User: The target is the molybdopterin synthase catalytic subunit from a Leptospiraceae bacterium: MKPFETAVKNPTIYARISDQALDSGELDRFCADDDRSGGQVLFRGVVRGSADGRAVARLEYEVHEAIAVNTMRTILQEVAASSALHFAGAIHRGGVVLPGQPAVLVLTAARHRRAAYQANEAIIHRIKHEAPIWKKEVFVDGTHRWGHNCEH
The starting design is a 64-residue minibinder: GLKEMIKKIYKLLDEMEKEGKDPKMIKFLRKQLREAEEMAKDASDDEKENLGIMLKNIYKYLKQ

Predicted structure:
């Protein structure tokens, strides 16, 4: 008789674009009773108050929900499969985000912490480089520019 | 590069419009392509690379 549970089947995938303030509880609920995952990692990408020495008034994210969610789900599914995740989820803001507020949350859950950490880093990296989510930085002096989408 | 990908996406959007498909998405994406063309004029190498990847994923979505 083959081993009963030696691989992860059908990991739970969750992807959303939100015009509202992000709440990690939206992701945490998927892992609330999960006694299989010894490693759960939450990444919170927060808007900083300055960019290149200039005071940031706000970020404006321009995104088409269906296209962005499709890309995010593909990323989550691929990383979840390669890292044997039980859960992979991400929520990204659309619209106006103020300094100090989260723009993105990524939660990964895996049997052990190493896989959850490595997967989490891979997911956020790919979202920032691959998802069609455009960021405009609006400065306190009223000027604006495209912000860097990848981490610095 | 970026100019060729942008042309491919415009062409797909034109074809979709002639078929009467998803006018709101087409309007949004044409706006985004105009902004991408403006960004490309002064974009850093990293910004150009990220823009190219994002445009490629839009193209893949439209082709599916």
């Amino acid at each position: 008789m083959k081993p009963f549970e030696t691989a992860v089947k059908n990991p739970t995938i969750y992807a959303r674009i939100s015009d509202q303030a992000l709440d990690s509880g939206e992701l945490d609920r998927f892992c609330a009773d999960d006694d299989r995952s010894g490693g759960q990692v939450l990444f919170r990408g927060v808007v900083r108050g300055s960019a290149d020495g200039r005071a940031v008034a706000r970020l404006e994210y321009e995104v088409h929900e269906a296209i962005a969610v499709n890309t995010m789900r593909t990323i989550l599914q691929e990383v979840a499969a390669s890292s044997a995740l039980h859960f992979a989820g991400a929520i990204h803001r659309g619209g106006v985000v103020l300094p100090g507020q989260p723009a993105v949350l990524v939660l990964t859950a895996a049997r052990h912490r190493r896989a959850a950490y490595q997967a989490n880093e891979a997911i956020i990296h790919r979202i920032k480089h691959e998802a069609p989510i455009w960021k405009k930085e609006v400065f306190v002096d009223g000027t604006h520019r495209w912000g860097h989408n990848c981490e610095h | 590069g970026l100019k060729e990908m942008i042309k491919k996406i415009y062409k797909l959007l034109d074809e979709m419009e002639k078929e009467g498909k998803d006018p709101k998405m087409i309007k949004f994406l044409r706006k985004q392509l105009r902004e991408a063309e403006e960004m490309a004029k002064d974009a850093s190498d990293d910004e150009k690379e990220n823009l190219g990847i994002m445009l490629k994923n839009i193209y893949k979505y439209l082709k599916q």
Where do they meet?

Expert: The binder's second helix lies across the target's Glu62, Val63, His64, Ile67, Trp134 and Trp146. Its third helix runs past the target's Asn70, Glu130, Pro132 and Trp134. All the structures and binding outcomes here are computed, with none measured.

User: Take the binder's glutamine 32 to leucine with glutamate 35 to tyrosine. Is binding preserved, improved or reduced?

Expert: Preserved, in the prediction. Leu32 still touches the target's Trp134 but cannot make glutamine's hydrogen bond to Glu62. Tyr35 removes a negative charge beside that same glutamate and reaches both target tryptophans, Trp134 and Trp146. Gains and losses may cancel, and the starting design remains the running best.

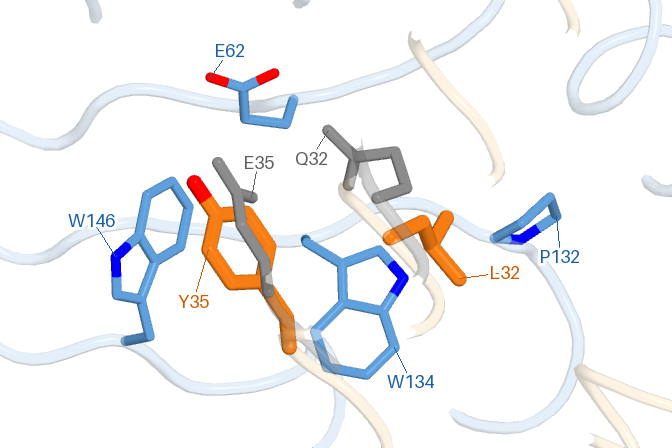
Glutamine 32 to leucine and glutamate 35 to tyrosine, with old side chains gray, new ones orange, and the target's Glu62, Trp134 and Trp146 blue. In every panel, a dashed line is a polar contact in that particular model; the text goes by what most predictions agree on, which may be fewer bonds.

User: How would phenylalanine 28 to tyrosine with glutamate 35 to histidine change engagement?

Expert: Predicted engagement is about unchanged. Tyr28 keeps the ring against the target's Val63 and His64 and adds a hydrogen bond to the Val63 backbone. His35 hydrogen-bonds to the target's Glu62, but the binder's Met25 loses touch with the target's Ile67. Neither mutation is kept.

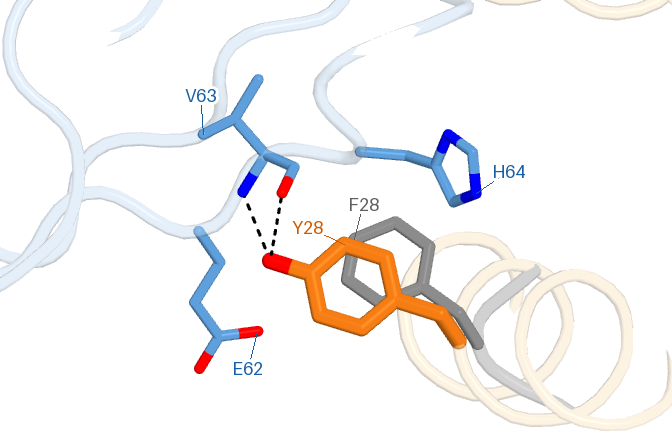
Phenylalanine 28 to tyrosine, beside the target's Glu62, Val63 and His64.

User: Is leucine 51 to glutamate with glutamine 64 to tryptophan an upgrade?

Expert: No, a predicted downgrade, and the complex cannot be placed reliably. The binder's Leu51 rests on the target's Trp134, while its terminal Gln64 only grazes the target's Asn70. A charge in place of a hydrophobic contact is a plausible culprit, though the mutations cannot be separated.

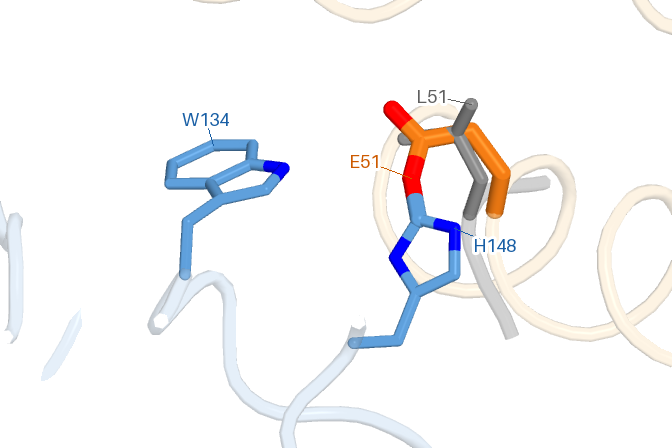
Leucine 51 to glutamate, near the target's Trp134 and His148.

User: After glutamate 35 to isoleucine, does the binder bind more or less avidly?

Expert: Far more avidly, the prediction suggests. Ile35 keeps the contact with the target's Trp146 without holding a negative charge near Glu62. The binder's Met39 and Glu47 also reach the target's His148, although Gln32 loses its hydrogen bond to the target's Glu62. Relief of repulsion probably helps, but the tyrosine and histidine candidates remove that charge without net gain, so shape or their accompanying mutations may matter too. This becomes the running best.

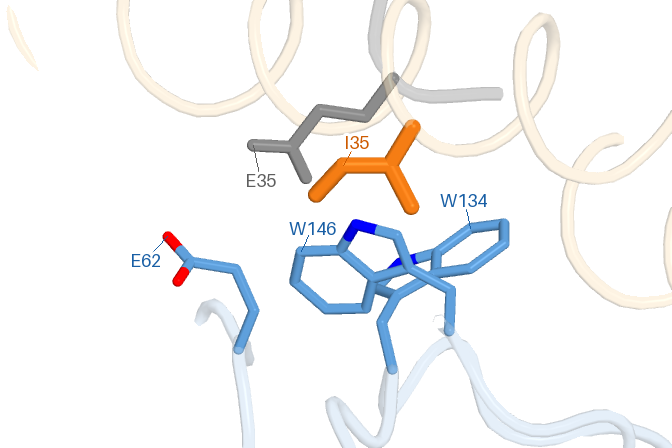
Glutamate 35 to isoleucine, among the target's Glu62, Trp134 and Trp146.

User: Does leucine 29 to phenylalanine with glutamate 38 to alanine preserve, improve or reduce binding?

Expert: Predicted binding is sharply reduced, with no trustworthy arrangement of the complex. In the running best, Leu29 meets the target's Ile67 and Glu38 has no stable target contact. A rigid ring may not fit the leucine's space, though losing the glutamate could also affect the binder's own helix.

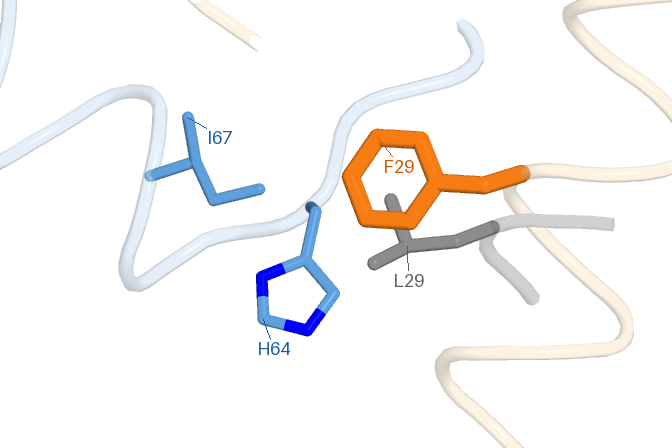
Leucine 29 to phenylalanine, with the target's His64 and Ile67.

User: What does glutamate 47 to tyrosine do to engagement?

Expert: It weakens predicted engagement. Tyr47, on the third helix, touches the target's His148 as the glutamate does and adds a hydrogen bond to its backbone. The binder's Gln32 even regains its bond to the target's Glu62. These contacts do not explain the decline, and Glu47 stays.

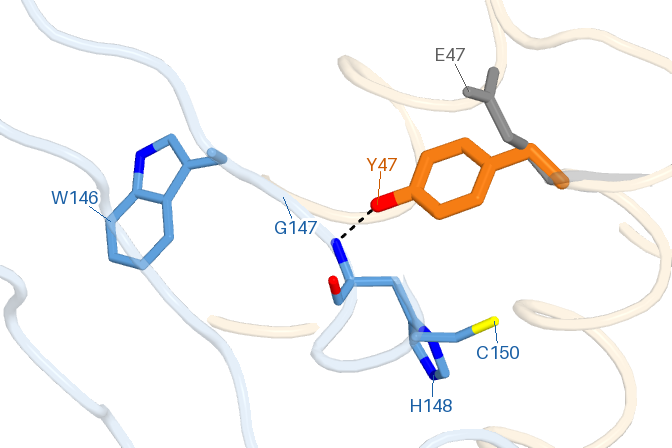
Glutamate 47 to tyrosine, near the target's Trp146, His148 and Cys150.

User: Is asparagine 57 to arginine an upgrade?

Expert: No, more of a sidegrade in the model. Both side chains touch the target's Thr71. Arginine trades a hydrogen bond to the backbone of the target's Glu130 for a salt bridge with its side chain, but also approaches the target's positive Arg126. Attraction and repulsion may offset each other, and Asn57 stays.

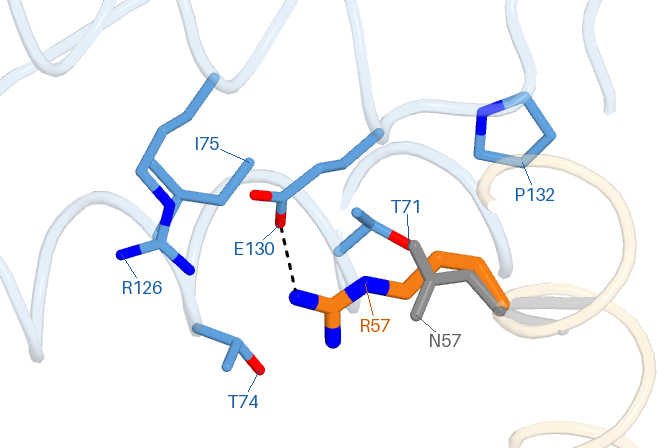
Asparagine 57 to arginine, with the target's Thr71, Arg126 and Glu130.

User: With asparagine 50 to glutamine and methionine 54 to glutamine, is binding more or less avid?

Expert: More avid, as modelled. Where Asn50 simply touches the target's His129, the longer Gln50 hydrogen-bonds to it and to the backbone of Asn149. Gln54 retains methionine's contacts with the target's Ala131, Pro132 and Trp134, adding hydrogen bonds to Trp134 and the backbones of Lys128 and Ala131. Amides seem well suited to this accessible backbone, though neither mutation can take sole credit. Both join Ile35 in the running best.

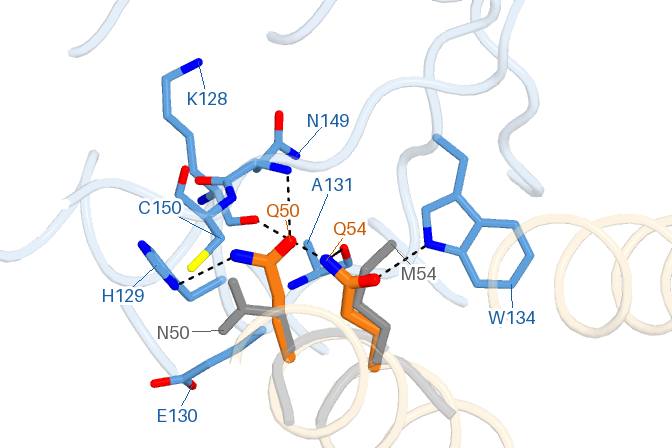
Methionine 54 to glutamine and asparagine 50 to glutamine, with the target's Lys128, His129, Ala131, Trp134 and Asn149.

User: Is binding preserved, improved or reduced following glutamate 19 to alanine and lysine 56 to arginine?

Expert: Preserved, by the computation. Neither position 19 on the first helix nor 56 on the third makes lasting contact with the target, before or after, which probably explains the indifference. The running best stands.

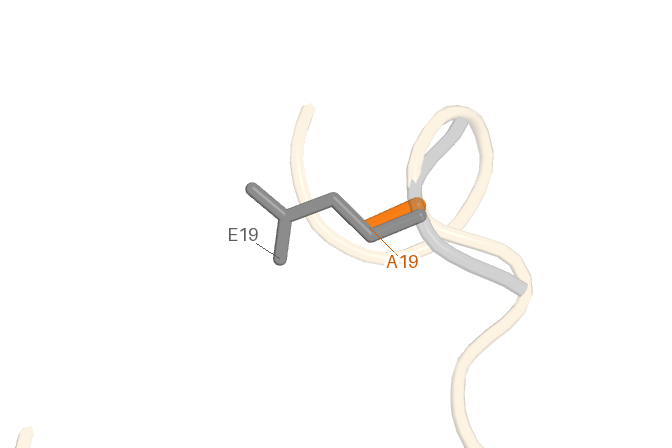
Glutamate 19 to alanine, with no target residue near enough to draw.

User: How would methionine 39 to threonine with glutamine 54 to tyrosine change engagement?

Expert: It greatly weakens modelled engagement. Met39 spans the target's Trp134, Trp146 and His148, whereas the short threonine only brushes Trp134. Tyr54 keeps a hydrogen bond to the target's Trp134 but loses those to the backbone, and the binder's Gln50 loses its bonds as well. Either the lost packing or the disrupted polar network could be responsible.

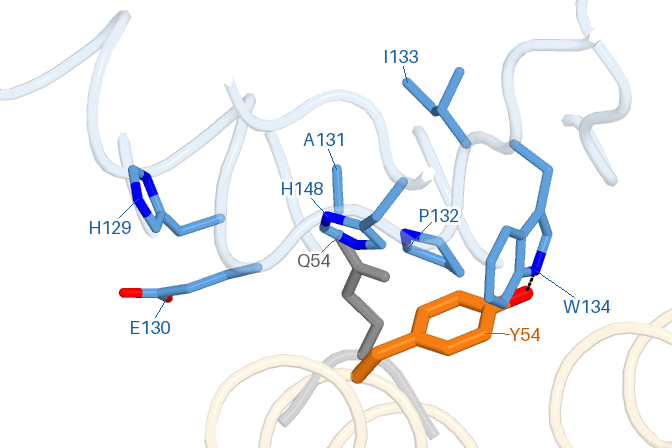
Glutamine 54 to tyrosine, near the target's Ala131, Pro132, Trp134 and His148.

User: Would glutamine 54 to phenylalanine with leucine 55 to phenylalanine be an upgrade?

Expert: No, a large predicted downgrade. Phe54 covers the same target stretch, His129 through Pro132 plus Trp134, but its ring cannot replace glutamine's hydrogen bonds. Phe55 touches the target's Trp134 just as leucine does. Lost bonds and crowding are both plausible causes.

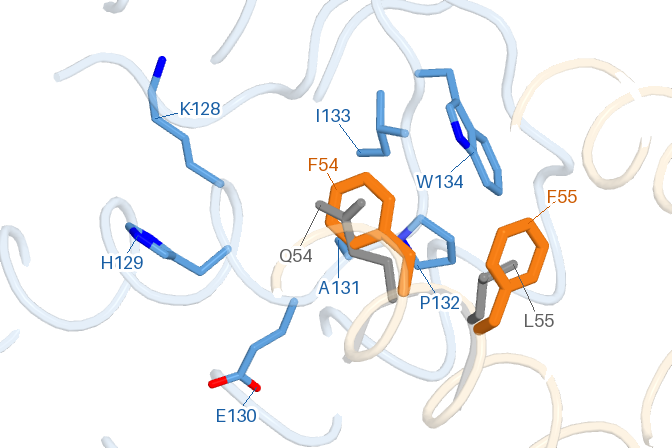
Glutamine 54 to phenylalanine and leucine 55 to phenylalanine, with the target's His129, Ala131, Pro132 and Trp134.

User: After methionine 25 to isoleucine and alanine 36 to phenylalanine, does it bind more or less avidly?

Expert: Much less avidly, the model indicates. Ile25 keeps the target's His64 and adds Ile67. Phe36 puts a large ring where a methyl group meets the target's Trp134. The binder's Leu55 loses that tryptophan and Gln50 loses its bond to the target's Asn149, so the added bulk may be displacing the third helix.

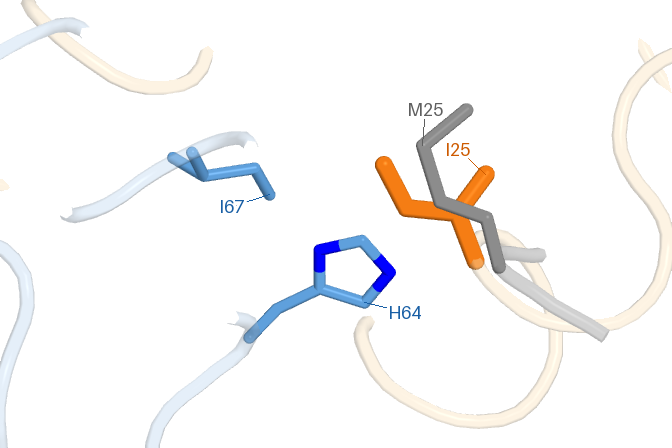
Methionine 25 to isoleucine, beside the target's His64 and Ile67.

User: Do glutamine 32 to lysine and glutamine 54 to lysine preserve, improve or reduce binding?

Expert: Predicted binding is preserved. Lys32 stays against the target's Trp134 and forms a salt bridge with Glu62. Lys54 still lies along the target's His129 through Pro132, but gives up glutamine's hydrogen bonds and its Trp134 contact. The salt bridge may compensate, or a flexible chain may simply be tolerated at 54. Both glutamines stay.

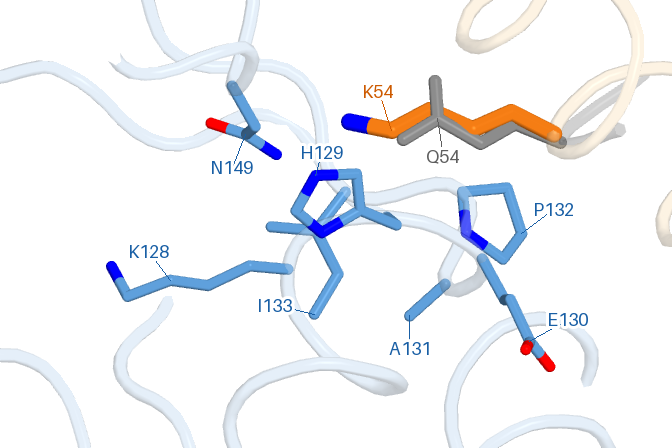
Glutamine 54 to lysine, along the target's His129, Glu130, Ala131 and Pro132.

User: How does engagement respond to leucine 29 to tryptophan with isoleucine 58 to alanine?

Expert: It weakens severely in the prediction. Trp29 touches the target's His64 as well as Ile67, but the binder's Met25 loses the target's His64 and Phe28 loses the target's Glu62 and Val63. Ala58 keeps the target's Ile67 but no longer reaches Pro132. The large ring may pry its neighbors away while alanine leaves a gap.

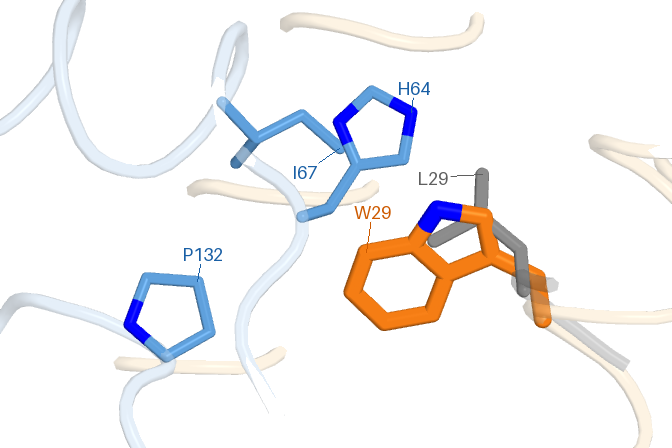
Leucine 29 to tryptophan, with the target's His64, Ile67 and Pro132.

User: Is glutamate 47 to asparagine with isoleucine 53 to valine an upgrade?

Expert: No, a predicted sidegrade. Asn47 still touches the target's His148, and Val53 still touches the target's Glu130. Slightly smaller side chains seem sufficient here, and the charge at 47 looks dispensable. The running best is unchanged.

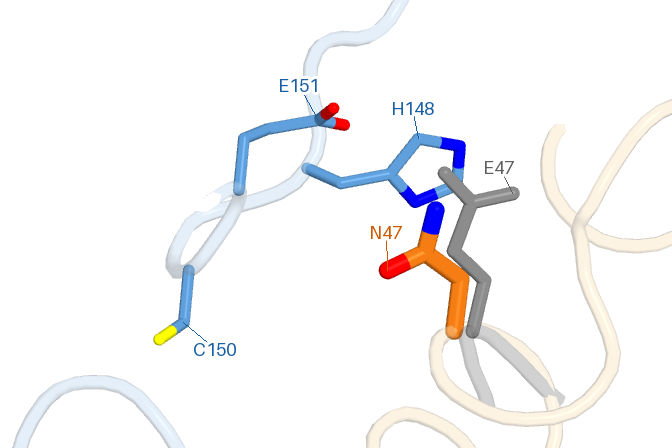
Glutamate 47 to asparagine, near the target's His148, Cys150 and Glu151.

User: With alanine 36 to isoleucine and leucine 51 to proline, is binding more or less avid?

Expert: Far less avid, according to the model. Ile36 still meets the target's Trp134, but Pro51 loses leucine's contact with it, and the binder's Ile35 and Met39 come away from it too. Proline may distort the third helix, and the branched isoleucine may crowd the tryptophan.

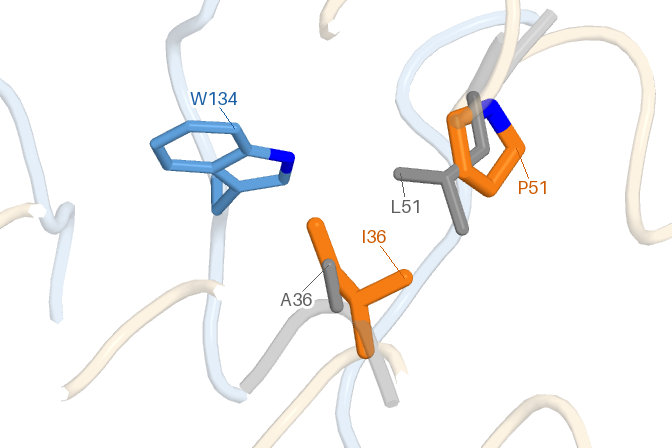
Alanine 36 to isoleucine and leucine 51 to proline, around the target's Trp134.

User: Is binding preserved, improved or reduced following isoleucine 35 to arginine and isoleucine 58 to valine?

Expert: Improved, in the prediction. Arg35 keeps the target's Trp146 while leaving Glu62 and Trp134, and Val58 keeps the target's Pro132 while leaving Ile67. The binder's Phe28 now reaches the target's Trp134, and Gln32 hydrogen-bonds to the target's Glu62 again. A positive charge may suit the neighborhood of that glutamate, although Arg35 shows no salt bridge, or the smaller valine may let the helices settle. Both mutations enter the running best.

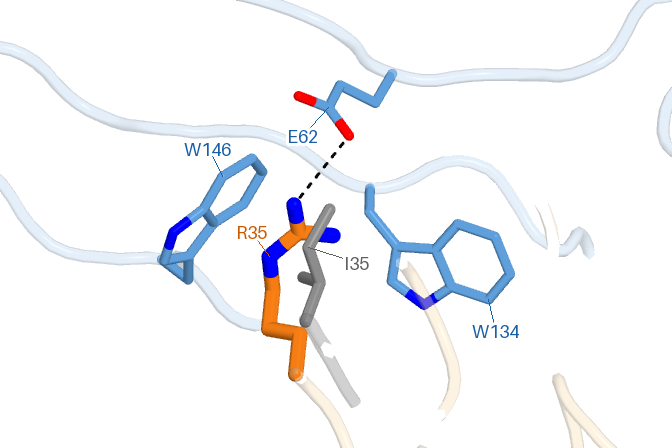
Isoleucine 35 to arginine, with the target's Glu62, Trp134 and Trp146.

User: Which design is best overall?

Expert: That candidate, which carries Arg35, Gln50, Gln54 and Val58. Its interface is confidently modelled, and it is predicted to bind far better than the start: GLKEMIKKIYKLLDEMEKEGKDPKMIKFLRKQLRRAEEMAKDASDDEKEQLGIQLKNVYKYLKQ

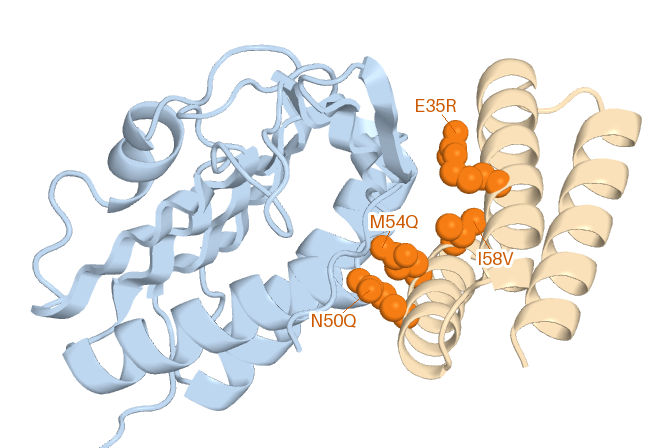
The whole final complex, with the target pale blue, the binder pale orange, and side chains that differ from the start as orange spheres.

User: So what does this target want from a binder?

Expert: The predictions favor well-fitted hydrophobic packing with polar groups alongside. The binder's Met25, Phe28, Leu29 and Tyr61 cover the target's surface around His64 and Ile67, Val58 meets the target's Pro132, and the long Met39 meets the target's Trp146. Near the target's Glu62, they favor the binder's Lys31 for a salt bridge, Gln32 for a hydrogen bond, and isoleucine or arginine over glutamate at 35. On the binder's third helix, they favor glutamines at 50 and 54, with Asn57 also bonding to the target's loop and helix backbone.

They disfavor tyrosine at binder position 47. They also disfavor designs with aromatics at 29 or 54, bulk at 36, threonine at 39, alanine at 58, or glutamate or proline at 51, though each of those warnings rests on paired mutations.